The target was a C-type lysozyme inhibitor domain-containing protein from Rhodobacterales, possibly a single domain of it.

Target sequence: MRFVSSIAITVALASAASADVSFSLGFDTEDMTIRTIEYECDEGQPFVVHYFTSESDVLALVPVDEDHRVFVNVVSASGARYVSGRYEWWTKGENVTLTDTIKEESLLQCTPKNE

Starting antibody Fv, numbered sequentially along each chain: VH: EVQLLESGGGLVQPGGSLRLSCAASGFPIYQFQMMWVRQAPGKGLEWVSSIHMVGGSTFYADTVKGRFTISRDNSKNTLYLQMNSLRAEDTAVYYCARGLGITPEDSEYWGQGTLVTVSS VL: QSALTQPASVSGSPGQSITISCTGTSSDIGGTNDVSWYQQHPGKAPKLMIYDVSKRASGVSNRFSGSKSGNTASLTISGLQAEDEADYYCSSAIGDTGFVFGTGTKVTVL

The two are predicted to dock like this:
Amino acid sequence: MRFVSSIAITVALASAASADVSFSLGFDTEDMTIRTIEYECDEGQPFVVHYFTSESDVLALVPVDEDHRVFVNVVSASGARYVSGRYEWWTKGENVTLTDTIKEESLLQCTPKNE
Amino acid sequence: EVQLLESGGGLVQPGGSLRLSCAASGFPIYQFQMMWVRQAPGKGLEWVSSIHMVGGSTFYADTVKGRFTISRDNSKNTLYLQMNSLRAEDTAVYYCARGLGITPEDSEYWGQGTLVTVSS
Amino acid sequence: QSALTQPASVSGSPGQSITISCTGTSSDIGGTNDVSWYQQHPGKAPKLMIYDVSKRASGVSNRFSGSKSGNTASLTISGLQAEDEADYYCSSAIGDTGFVFGTGTKVTVL
């Protein structure tokens, strides 16, 4: 195969960001779905989350504070729950929350932006 | 268009086995939590089993644990319920359902159901 | 494990508001916001109306609203219409992976 569809995700902070952060993940995109959703939350500016789903890998790239973190999907009764260390990103239709599981407090309550 | 089409129901004697299928179209089933929910004639809804999108982890109601097995075949985009050691109380319409996804457009969706009758 | 308790029937006249209760325990309704309501017309599959206690599913009329207090969830149908005549079921998560449904309520429009 002369062309392999690989997704290299370079996260470049836009505009006047005080820190440039980039990293790359390589996946075989022939069995990977990528969805990008913008969110409005009860505080802060709108931001974008990237969701990566294959038969074996279910991840989300979520901005937390000034950092971008890779969240891993975990079992939940409903919706899609993603974790990264102490943080939990949980999506259920229009209800999306970011939670600090150590402090046991909700950090953000978000909804997907309608275009 | 999202569709879920159940099949494989029928009449079976107690102690018998049956495999239900749920053919999905319009979405890849590995992207959603998928479920079986049953309803005995004239009765309410009862959750039977779920399979999670990540790793295919499976979960069962106590009433079916050890007798029923949920599985999926992602290449055929099909969910299955293998039912063994069937009992009269397993008689029901069996619904296949897709749980809520990550956006409002990823709505919960239910198939039309397939009837399983366990009778001697 | 035990079904959530709902009244067997509730009735109302067109234009009225009715409320359906759904009572569980601290292990289900009292312990989670993963509480849903379903509408089922005869011979049809259930349709999700409300999720997460109070959020309306896509395309569901704002005449339907949900709430909970303690171990009891409630579905309110305002401006009752003939097409609202159906069976209604609540559901709740149990633990991280299981679900339980209510006993069901037949709504009659007089």

All structures and binding effects described here were predicted by computation rather than measured.

The first round combined VH Y30F + VL K55W. VH Tyr30, in CDR-H1, lay against the target's Thr53, Ser54 and Glu55, while VL Lys55, in CDR-L2, touched its Asn95. The variant ranked far higher and became the parent sequence. VH Phe30 kept the same partners, and VL Trp55 covered target Glu94 as well as Asn95. The broad indole may have supplied useful packing, although neither swap was tested alone.

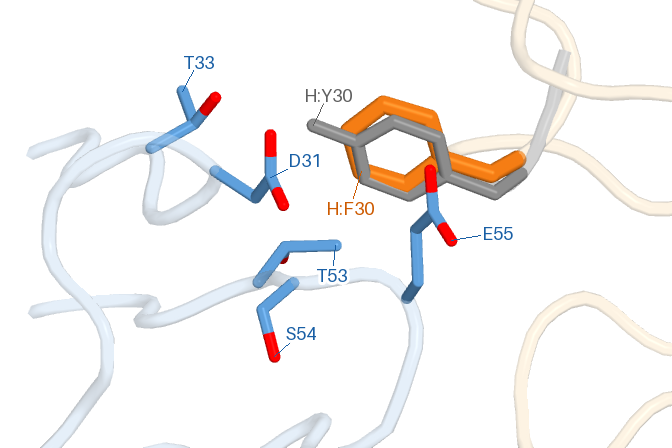
VH Y30F beside target Thr53, Ser54 and Glu55, with the old side chain gray, the new one orange and target residues blue. The close-ups each come from a single predicted structure, whose polar contacts are dashed; only those that persist from model to model count as bonds in the text.

Round two tried VL Y51T + D52S. The framework residue VL Tyr51 packed against target Lys92 and hydrogen-bonded to the Glu94 backbone; VL Asp52 formed a salt bridge with Lys92 and a hydrogen bond with Asn95. This pair ranked far lower than the parent sequence. VL Thr51 only grazed Lys92, and VL Ser52 offered it just a hydrogen bond. Losing both an aromatic surface and a complementary charge probably weakened the hold on this patch.

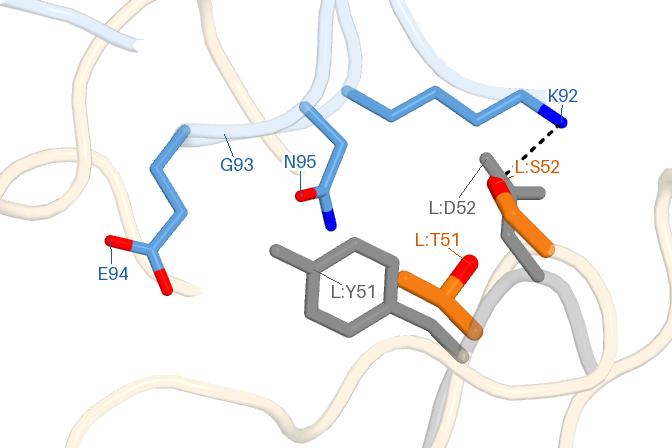
VL Y51T + D52S near target Lys92, Gly93, Glu94 and Asn95.

Next came VH V54H + VL W55D. VH Val54, in CDR-H2, touched target Val58, and VL Trp55 rested on Glu94 and Asn95. Again the ranking fell steeply. VH His54 still reached Val58, but VL Asp55 traded the ring's packing for a hydrogen bond to Asn95. A small acid seemed a poor cover for acidic Glu94, though the histidine may have contributed.

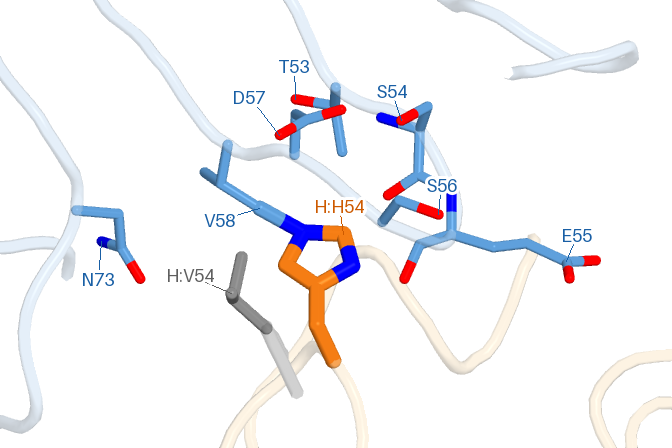
VH V54H near target Ser56, Val58 and Asn73.

In round four, VH Q31S + VL W55Y replaced the same tryptophan along with a glutamine that hydrogen-bonded to target Thr33 and packed against Thr33 and Thr53. The variant ranked about level with the parent sequence, which was retained. VH Ser31 hardly reached Thr53, whereas VL Tyr55 preserved the packing and added a hydrogen bond to Asn95. Another aromatic ring apparently sufficed, unless the two swaps offset each other.

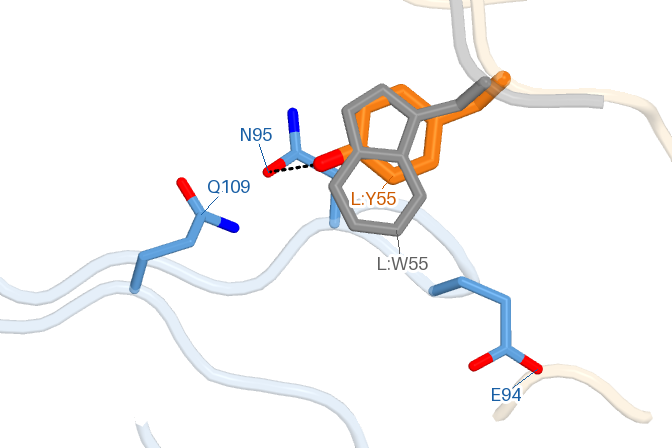
VL W55Y beside target Glu94, Asn95 and Gln109.

VL D34S + D52E then changed two aspartates: VL Asp34 in CDR-L1, hydrogen-bonded to target Ser78, and VL Asp52, the partner of Lys92 and Asn95. The design ranked lower. VL Glu52 reproduced the old contacts, but VL Ser34 merely brushed Ser78 and Lys92. The lost hydrogen bond was the more visible explanation, although the longer glutamate might also have fitted less comfortably.

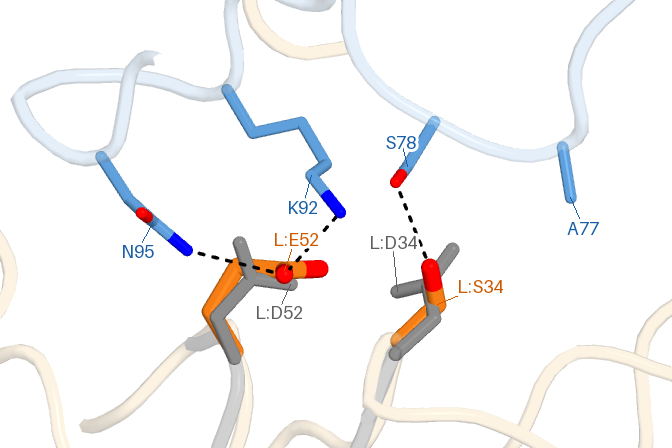
VL D34S + D52E with target Ala77, Ser78, Lys92 and Asn95.

Round six paired VH I102T + VL Y51T. VH Ile102, in CDR-H3, sat against target Arg35, Ile37 and Tyr51, and VL Tyr51 lay by Lys92 and Glu94. A lower ranking followed. VH Thr102 shifted to Val58 and made a backbone hydrogen bond to Tyr82, while VL Thr51 had no stable contact. The smaller, polar threonines probably could not replace the lost nonpolar surface.

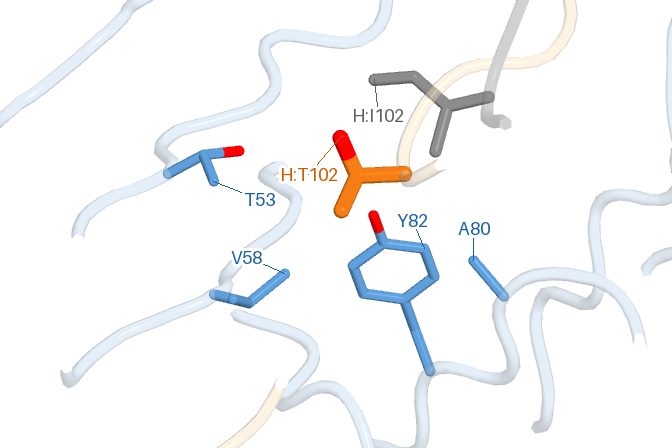
VH I102T near target Thr53, Val58, Ala80 and Tyr82, with the old binder laid onto the new pose.

The following round, VH F59D + VL Y51E, put acids in place of VH Phe59, which covered target Val75, and VL Tyr51, which engaged Lys92 and the Glu94 backbone. It too ranked below the parent sequence. VH Asp59 lost steady contact, and VL Glu51 touched Lys92 without forming a salt bridge or keeping the backbone bond. Carboxylates were plausibly poor substitutes for rings, especially beside hydrophobic Val75.

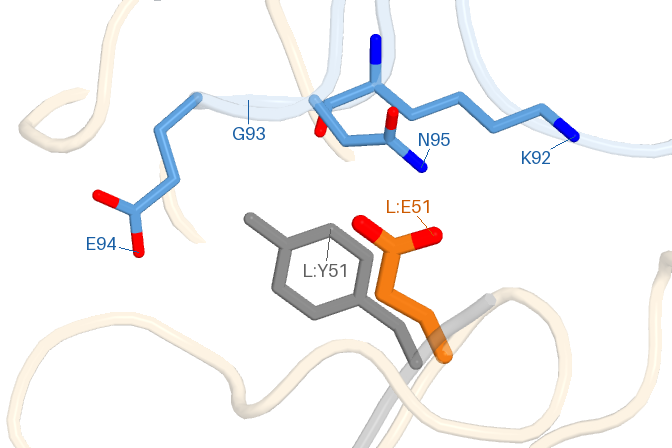
VL Y51E near target Lys92, Gly93, Glu94 and Asn95.

Round eight introduced VH V54A + G101Y. VH Val54 contacted target Val58, while VH Gly101, in CDR-H3, scarcely touched Thr91 and Gly93. The variant ranked higher, and both swaps entered the parent sequence. VH Ala54 now met Ser56. VH Tyr101 packed against Ala80, hydrogen-bonded to Thr53 and bonded through its backbone to Thr91. It appeared to fill space that glycine had left empty, though this round could not separate the two effects.

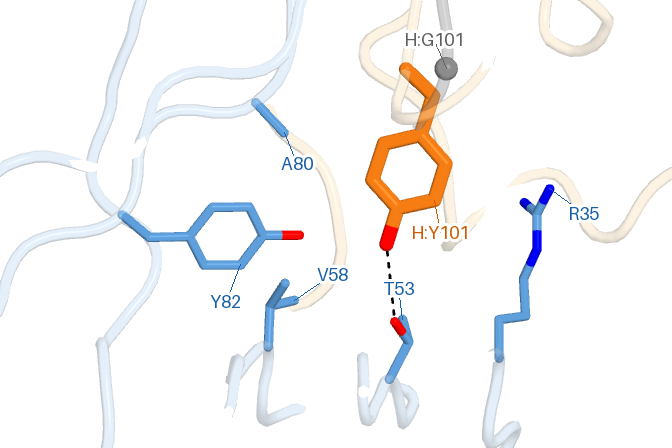
VH G101Y among target Arg35, Thr53, Val58, Ala80 and Tyr82.

VH I102V + VL W55N shrank two side chains. VH Ile102 now touched target Arg35, Ile37, Tyr51 and Thr91, and VL Trp55 spanned Glu94, Asn95 and Gln109. The result ranked far lower. VH Val102 retained only Tyr51 and Thr91, and VL Asn55 only Asn95, suggesting that reach mattered at one or both sites.

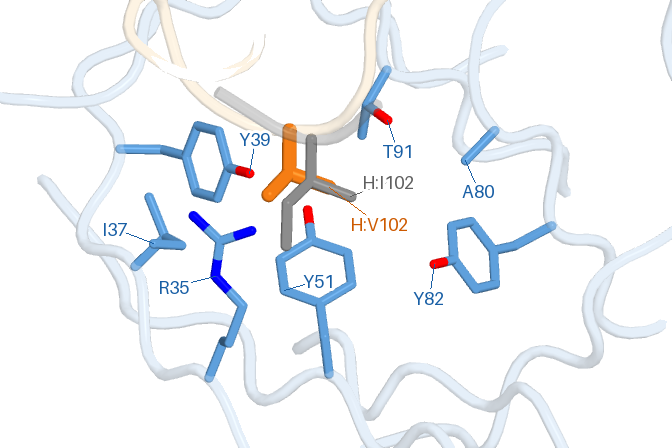
VH I102V near target Arg35, Ile37, Tyr51 and Thr91.

Round ten, VH I102T + VL F99Y, altered that isoleucine together with VL Phe99, which lay on target Ala77 from CDR-L3. The combination ranked lower. VL Tyr99 added hydrogen bonds to the backbone of Ala77 and Ser78, but VH Thr102 lost Arg35 and Ile37, and VH Tyr101 lost its bond to Thr53. The losses around CDR-H3 may have outweighed any gain.

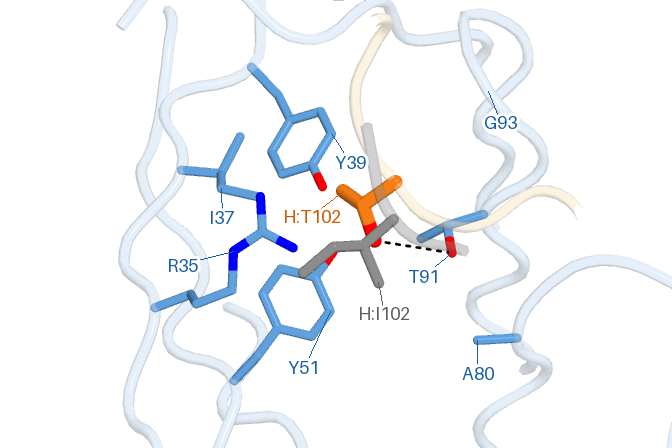
VH I102T near target Arg35, Ile37, Tyr51 and Thr91.

The single swap VL F99H again replaced the phenylalanine resting on target Ala77. It ranked higher and was carried forward. VL His99 kept the packing and hydrogen-bonded to the Ala77 backbone, while VH Gln33 gave up its own bond there and VL Asp96 lost a salt bridge to Arg81. A compact, polar ring may have suited this loop's exposed backbone, although the contacts alone did not explain the net gain.

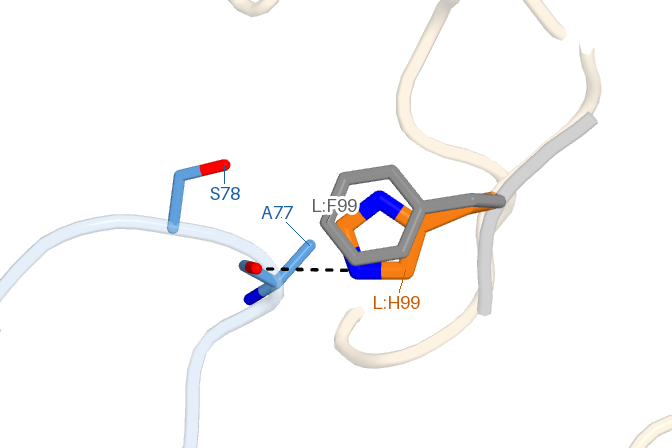
VL F99H beside target Ala77 and Ser78.

Round twelve tested VH E105F, at a CDR-H3 glutamate with no consistent target contact. The design ranked far below the parent sequence. It could not be placed on the target with confidence, so no contacts could explain the drop. The bulky hydrophobic ring might have disturbed the loop's shape or its approach.

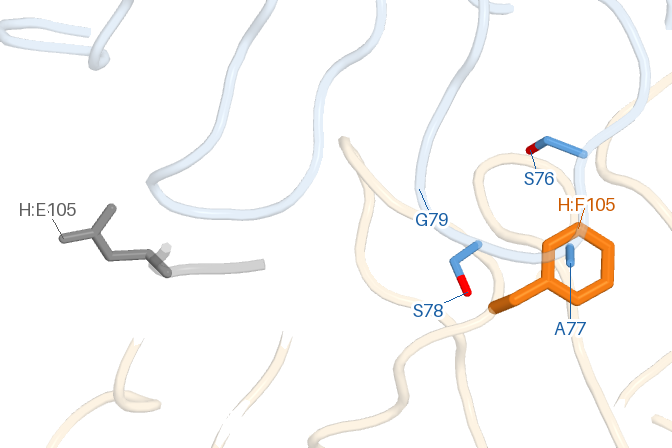
VH E105F near target Ser76, Ala77, Ser78 and Gly79, with the variant laid onto the earlier design's pose.

VH Y101G + VL H99Y exchanged the tyrosine that engaged target Thr53, Ala80 and Thr91 and the histidine at Ala77. The ranking went down. VL Tyr99 made the same contacts as histidine, whereas VH Gly101 barely reached Thr91 and Gly93. The vacated tyrosine site was the likelier cause, though not an isolated one.

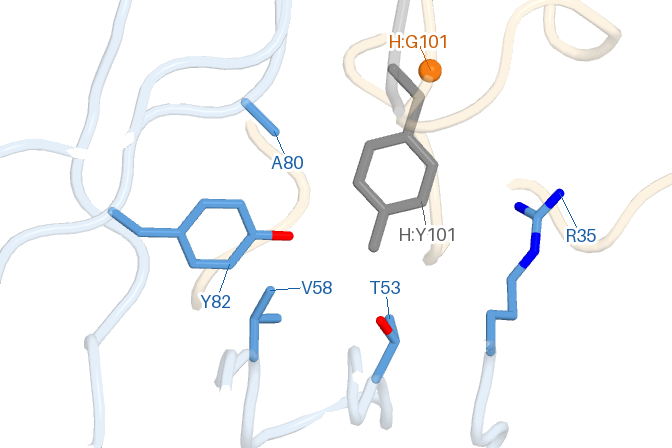
VH Y101G among target Arg35, Thr53, Val58, Ala80 and Tyr82.

In round fourteen, VH F30G removed the ring lying across target Thr53, Ser54 and Glu55. This variant also ranked lower. VH Gly30 made no lasting contact, which suggested that the ring's packing mattered, although glycine may also have loosened CDR-H1.

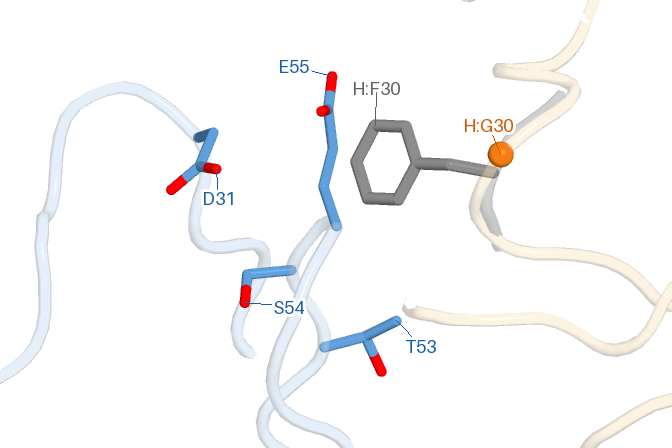
VH F30G near target Asp31, Thr53, Ser54 and Glu55.

VH Y101I placed a branched aliphatic side chain where tyrosine had engaged target Thr53, Ala80 and Thr91. It ranked lower than the parent sequence. VH Ile101 kept the backbone bond to Thr91, added one to Gly93 and packed against Gly79, but lost Thr53 and Ala80. Neighboring VH Ile102 also lost Arg35 and Ile37. Tyrosine's length and hydroxyl therefore seemed to offer something that hydrophobic bulk did not.

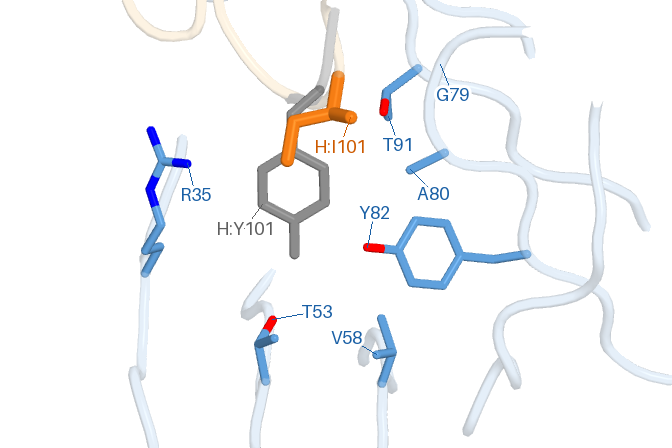
VH Y101I among target Thr53, Gly79, Ala80 and Thr91.

The best design overall came from round eleven and carried VH Y30F + V54A + G101Y and VL K55W + F99H. It ranked far higher than the starting antibody, and its interface was predicted with confidence.

Final sequence: VH: EVQLLESGGGLVQPGGSLRLSCAASGFPIFQFQMMWVRQAPGKGLEWVSSIHMAGGSTFYADTVKGRFTISRDNSKNTLYLQMNSLRAEDTAVYYCARGLYITPEDSEYWGQGTLVTVSS VL: QSALTQPASVSGSPGQSITISCTGTSSDIGGTNDVSWYQQHPGKAPKLMIYDVSWRASGVSNRFSGSKSGNTASLTISGLQAEDEADYYCSSAIGDTGHVFGTGTKVTVL

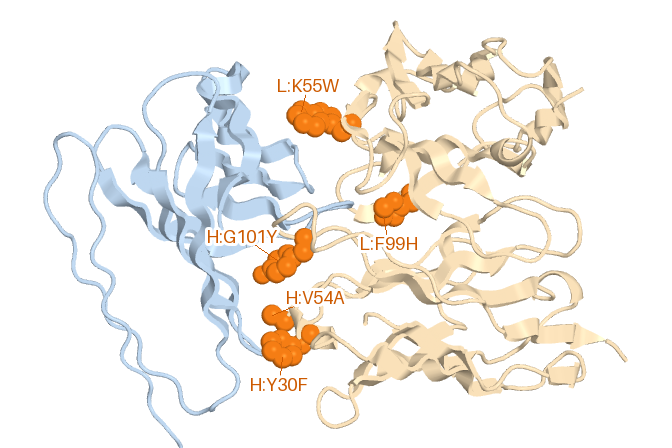
The whole final complex, with the target pale blue, the binder pale orange and side chains that differ from the start as orange spheres.

Taken together, the predictions favored aromatic cover at several sites: phenylalanine at VH 30 over target Thr53 to Glu55, tyrosine at VH 101 reaching Thr53 and Ala80, and tryptophan or perhaps tyrosine at VL 55 over Glu94 and Asn95. Histidine was preferred to phenylalanine at VL 99, beside the Ala77 backbone. On evidence from paired swaps only, they also favored keeping VH Ile102 against Arg35 and Ile37, VH Phe59 on Val75, VL Tyr51 and VL Asp52 around Lys92, and VL Asp34 at Ser78. The changes to avoid, by these predictions, were shortening the packing side chains, replacing their rings with acids or small polar groups, and introducing phenylalanine at VH 105, even though that position made no steady contact.